# Mutations in a minibinder against a hemerythrin HHE domain protein

The target was a hemerythrin HHE cation binding domain-containing protein from Sphingobacteriaceae.

Target sequence: MKRNKNLVELSKDHHHGLLLGWKIKQGLKLGVSLEEMINYIRHFAAEALFPHFDEEENQLLPFIDAEDPFRTRTLEEHQQLKELIASLSDSSTEETLLDLAAQLEAHIRFEERELFPYMETLLSEEQLEEIGKLITDIHQPYIENYPNEFWKR

Starting binder sequence: SMTRAELERELRRTRRRIRRARRDLAAVTRATHHNAAHHSDQDPAGRREIERLDREYFVVFEALIMAEIRERILLARIAAL

All structures and binding effects described here were computed, not measured.

Step 1. According to the structural model, D41R greatly decreased binding relative to the starting design, which remained the incumbent. The binder's loop residue D41 had rested against target E144, whereas the arginine variant could not be placed reliably. The loop may lack room for a long side chain, but no contacts were available to show this.

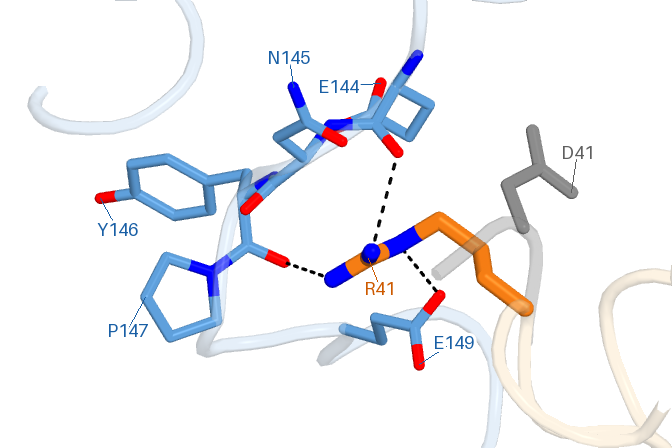
D41R near target E144 and E149, with the old side chain gray, the new one orange and target residues blue. Each close-up shows one of several predicted models, with close polar atoms joined by dashes; a bond that most other predictions lack is treated as absent in the text.

Step 2. The I65Q variant's predicted binding roughly paralleled the incumbent's. In binder helix 2, isoleucine's packing against target R113 gave way to hydrogen bonds with target R3 and the E112 backbone. These polar contacts may have offset the lost packing. The mutation was not kept.

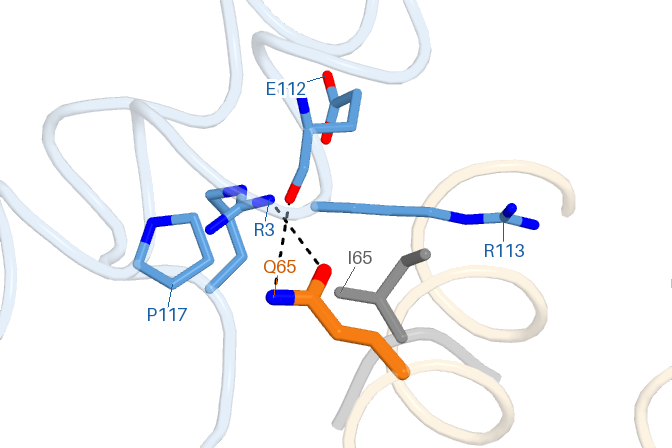
I65Q beside target R3, E112, R113 and P117.

Step 3. Relative to the incumbent, Y57T made the design a far poorer predicted binder. Y57, in binder helix 2, had lain against target H15, and with threonine no dependable complex was obtained. A short, branched side chain probably could not replace the ring's broad surface, and tyrosine stayed.

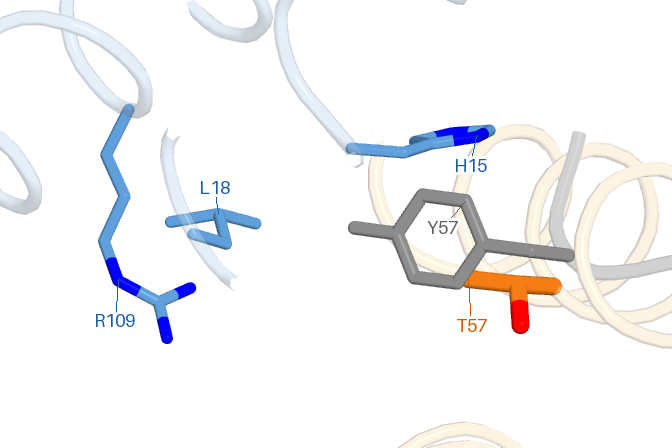
Y57T beside target H15, L18 and R109.

Step 4. Y57F+E62Q was modeled next, and it appeared to enhance binding greatly. Binder F57 kept the contact with target H15 and added L18, a nonpolar neighbor that plausibly suits a ring without a hydroxyl. Further along helix 2, Q62 still touched target R3 but lacked glutamate's K2 contact and hydrogen bond to the R3 backbone. Neither mutation was tested alone, so the credit could not be divided. The double mutant became the incumbent.

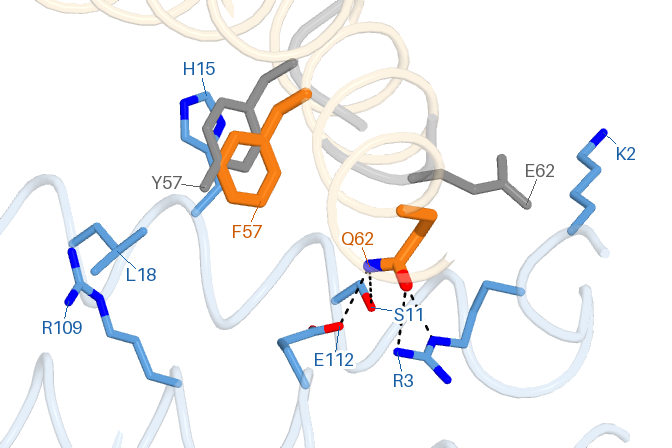
Y57F+E62Q with target K2, R3, H15 and L18.

Step 5. Predicted binding after F57N was far worse than the incumbent's. Asparagine touched target H15 and hydrogen-bonded to it, but did not reach L18. The new bond apparently could not compensate for the missing ring, and the variant was dropped.

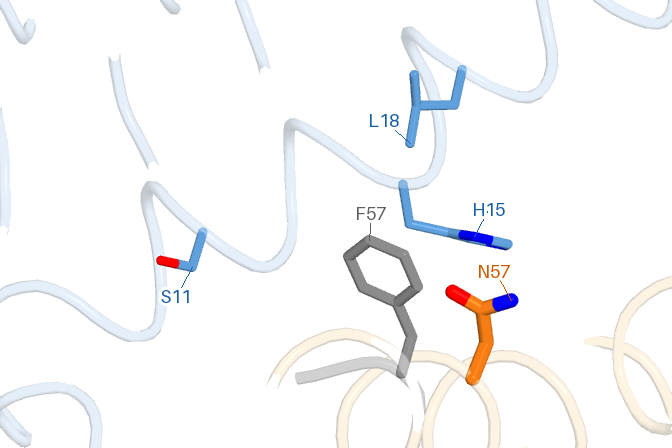
F57N beside target S11, H15 and L18.

Step 6. According to the model, F57V sharply decreased binding. Valine retained contact with target H15 but lost L18, and binder I50 no longer met target H16. Nonpolar character alone thus seemed insufficient without phenylalanine's reach and flat face. F57 was retained.

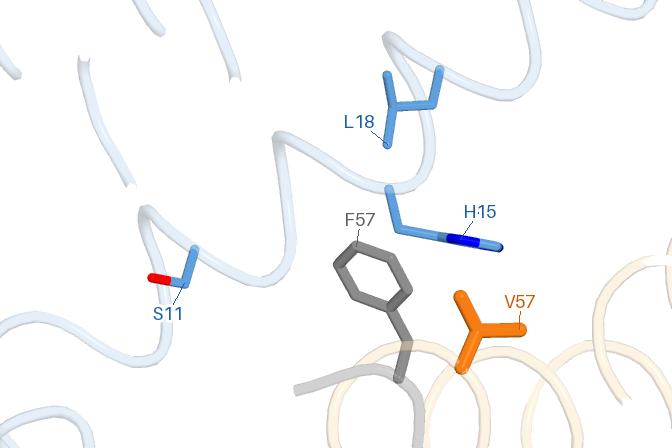
F57V beside target S11, H15 and L18.

Step 7. The Q62F variant underperformed the incumbent in predicted binding. Phenylalanine spread over target M1, K2 and R3, where glutamine had touched only R3, while binder M66 lost its contact with target K2. This charged end of the target may suit a polar side chain better than a bulky ring. Glutamine stayed.

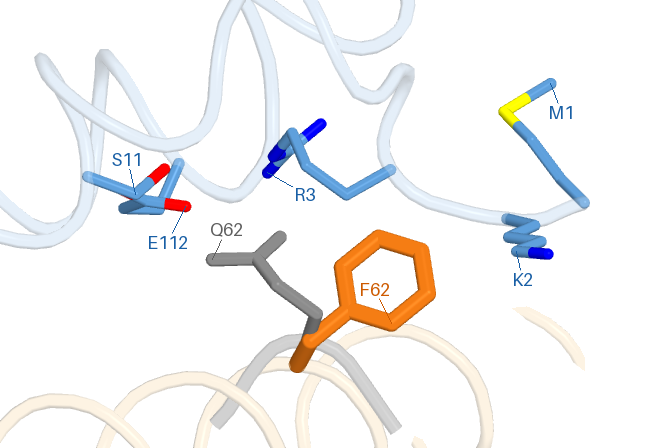
Q62F beside target M1, K2 and R3.

Step 8. Relative to the incumbent, R47L gave a poorer predicted binder. The arginine, in binder helix 2, had leaned on target I143, whereas leucine made no consistent contact, probably because it was too short to span the gap. The mutation was discarded.

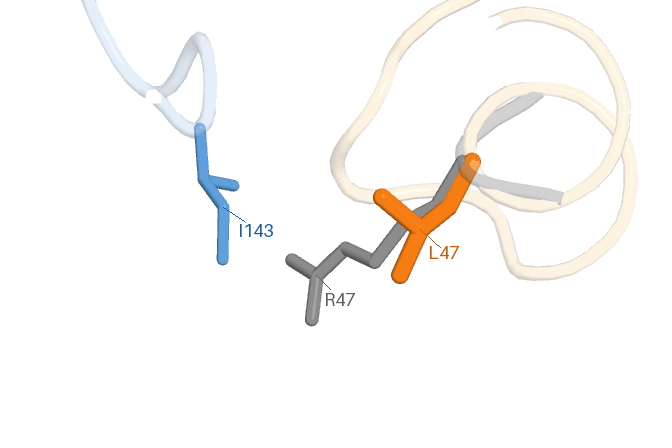
R47L near target I143.

Step 9. When F57H was modeled, it appeared to impair binding. Histidine touched and hydrogen-bonded to target H15 but missed L18, and binder T32 lost its contacts with target H15 and L19. The penalty was smaller than with asparagine or valine, suggesting that a polar aromatic ring partly filled the role. The incumbent was unchanged.

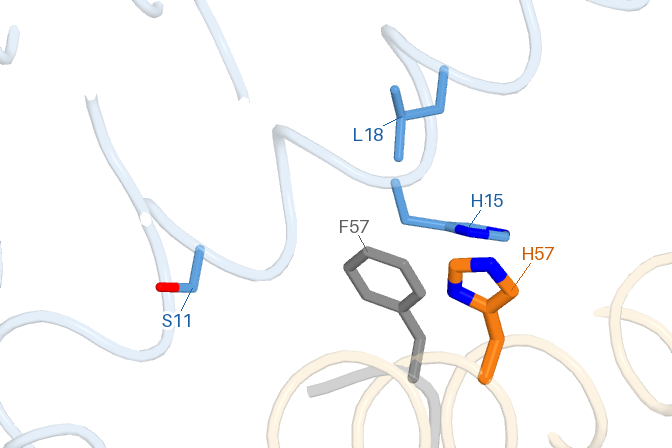
F57H beside target S11, H15 and L18.

Step 10. Computed binding after F57M was far worse than the incumbent's. Without the ring that had bridged target H15 and L18, the model found no reliable arrangement of the two proteins. Since methionine is long and nonpolar but flexible, the result again pointed to ring shape. F57 stayed.

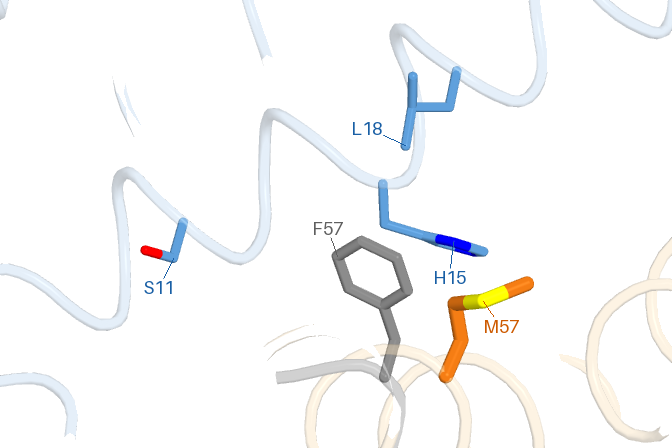
F57M beside target S11, H15 and L18.

Step 11. According to the model, A36Y+F57S greatly decreased binding. In binder helix 1, alanine had touched target W22 and made backbone hydrogen bonds to W151 and K152. Tyrosine lost those bonds but lay against target L19, W22, K23 and W151. Binder S57 only grazed target H15 and lost L18. Earlier steps made serine a likely cause, although the effects were not separated, and neither mutation was kept.

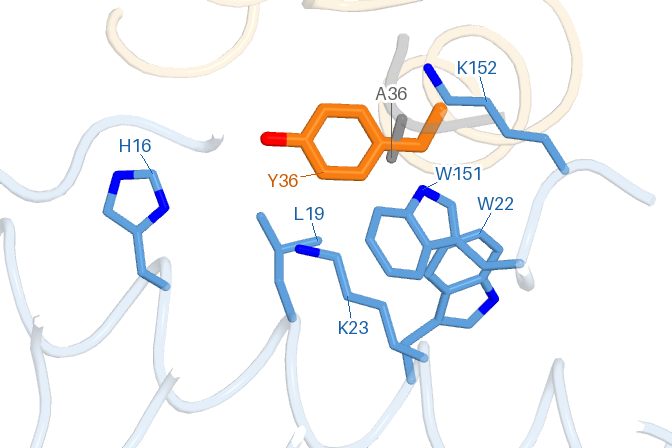
A36Y with target L19, W22, K23, W151 and K152.

Step 12. The D54Y+M66F variant's predicted binding fell short of the incumbent's. In binder helix 2, D54 had hydrogen-bonded to target H15 and H16. Tyrosine instead bonded to the target K12 backbone and rested on K12 and H15. Binder F66 added target R3 to methionine's contacts with M1 and K2. Losing the bonds to the histidines may have outweighed the extra packing, though either mutation could have been responsible. Both were dropped.

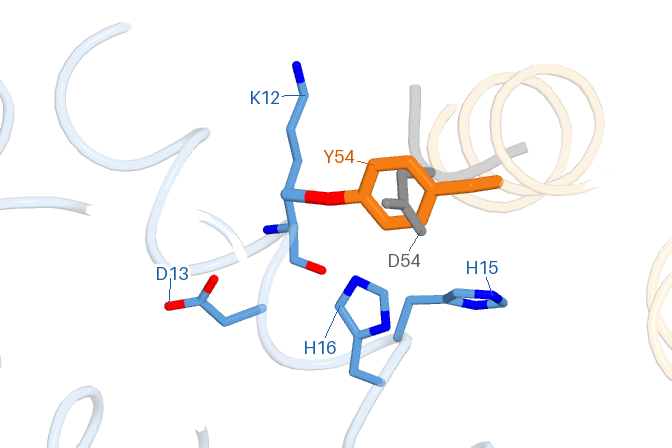
D54Y beside target K12, D13, H15 and H16.

Step 13. Relative to the incumbent, H33W+F57L made the design a far poorer predicted binder. H33, in binder helix 1, had touched target W22, and binder F57 had covered target H15 and L18. The variant gave no trustworthy complex and was set aside. This matched other losses of the ring at position 57, but the bulkier tryptophan may also have contributed.

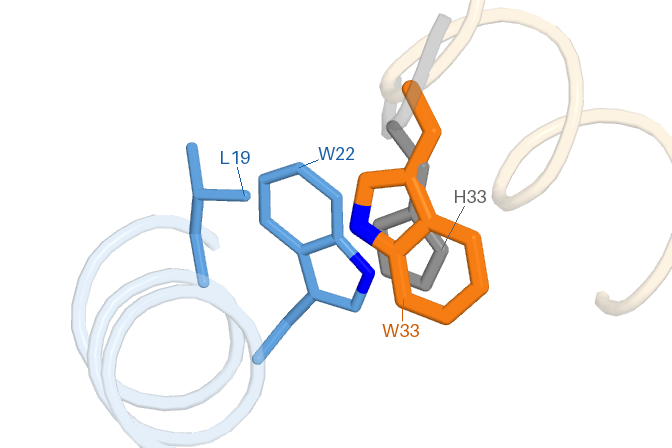
H33W near target L19 and W22, with the variant overlaid on the earlier design's pose.

Step 14. I50F was modeled, and it appeared to enhance binding. In binder helix 2, isoleucine had reached only target H16, while phenylalanine covered both H16 and L19. The added nonpolar contact was a plausible source of the gain. Hydrogen bonds also shifted: binder H33, A37 and D41 gained bonds to target W22, R153 and E149, respectively, while binder T32 and A36 lost theirs to target H15 and W151. This variant became the incumbent.

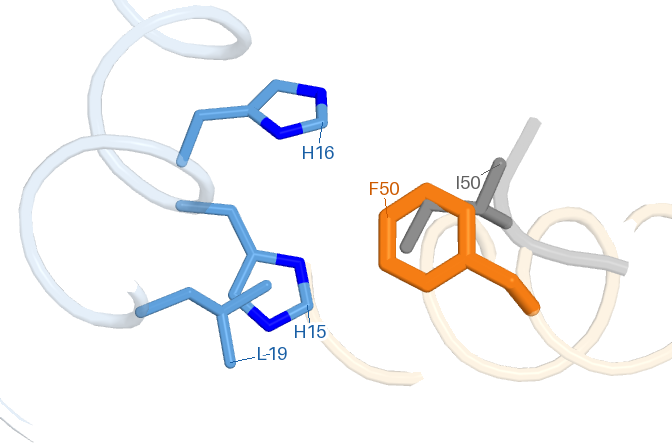
I50F beside target H15, H16 and L19.

Step 15. Predicted binding after D41A+D54L was far worse than the incumbent's. Binder A41 preserved both the packing against target E144 and the backbone hydrogen bond to E149. Binder L54 touched target H15 but could not hydrogen-bond to it as aspartate had. The contacts therefore implicated position 54, without isolating it. The pair was rejected.

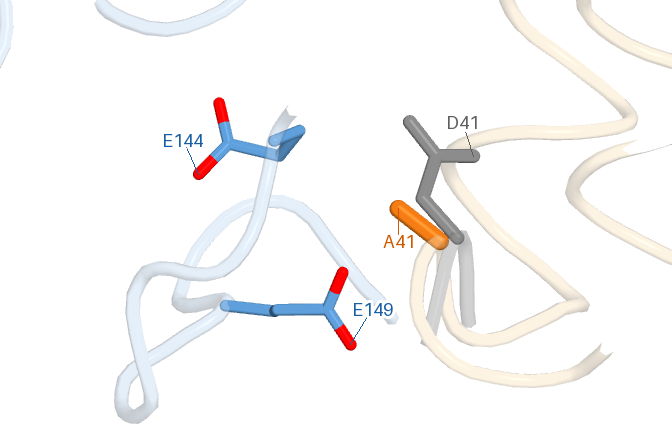
D41A beside target E144 and E149.

Step 16. According to the model, I65A greatly decreased binding. Isoleucine had sat against target E112 and R113, which alanine scarcely reached. Because glutamine had been tolerated in the starting design, this position seemed to need sufficient size more than strictly nonpolar character. I65 was retained.

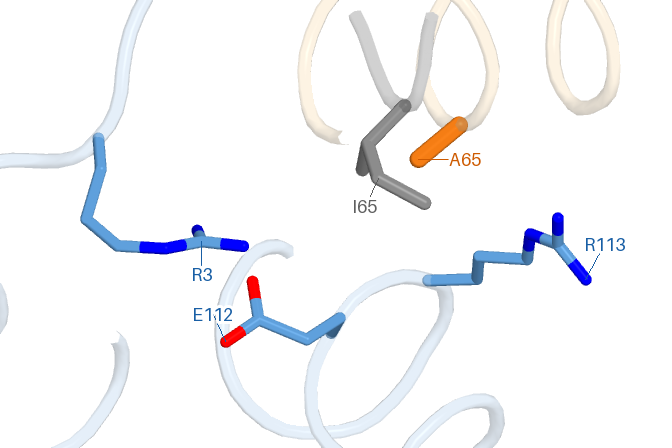
I65A beside target R3, E112 and R113.

Step 17. The D54G+I69Y variant underperformed the incumbent in predicted binding by a wide margin. Glycine gave up the hydrogen bond to target H15 and may also have loosened binder helix 2. Later in that helix, tyrosine made no stable contact where isoleucine had met target M1 and P117. Either loss could have mattered, and neither mutation was kept.

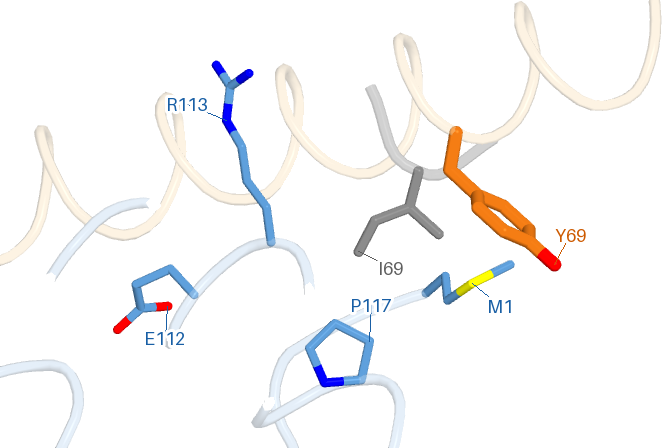
I69Y near target M1, E112, R113 and P117.

Step 18. Relative to the incumbent, D41A+F50Y gave a roughly equivalent predicted binder. Binder A41 again kept aspartate's contacts with target E144 and E149, and binder Y50 covered target H16 and L19 as phenylalanine had. Unless their effects canceled, both mutations were tolerated, which strengthened the case against D54L in step 15. The incumbent was retained.

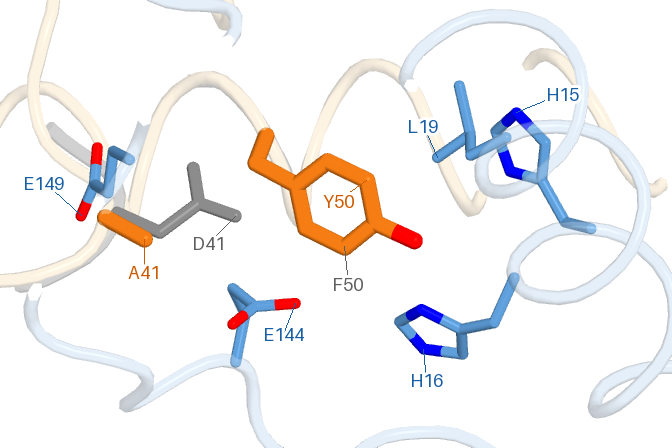
D41A+F50Y with target H16, L19, E144 and E149.

The best design was that of step 14, carrying I50F+Y57F+E62Q. It was predicted to bind far better than the starting design, and its interface was modeled with confidence.

Final binder sequence: SMTRAELERELRRTRRRIRRARRDLAAVTRATHHNAAHHSDQDPAGRREFERLDREFFVVFQALIMAEIRERILLARIAAL

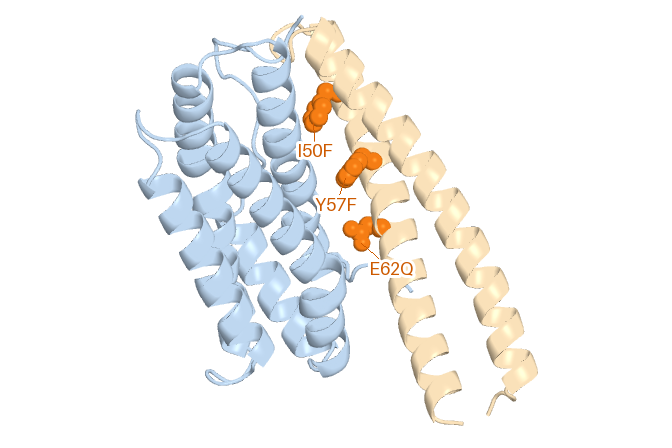
The whole final complex, with the target pale blue, the binder pale orange and side chains that differ from the start as orange spheres.

Overall, the predictions favored two aromatic rings on binder helix 2, set against the target helix bearing H15, H16, L18 and L19. Binder position 57 did best with phenylalanine, which spanned target H15 and L18. Position 50 favored phenylalanine over isoleucine against target H16 and L19, and appeared to accept tyrosine. Between the rings, the predictions favored an aspartate at 54 hydrogen-bonded to target H15, although its replacements were only tested alongside other mutations.

Elsewhere on the binder, the predictions favored a side chain at 65 large enough to reach target E112 or R113, arginine over leucine at 47, and glutamine over phenylalanine at 62. In the final model, that glutamine hydrogen-bonded to target R3, S11 and E112. The binder changes they argued against most strongly were removing the ring at 57, shrinking 65 to alanine and placing arginine at 41. Bulkier rings at binder positions 33, 36, 66 and 69 appeared only in pairs with poorer predicted binding, so their individual effects remained unresolved.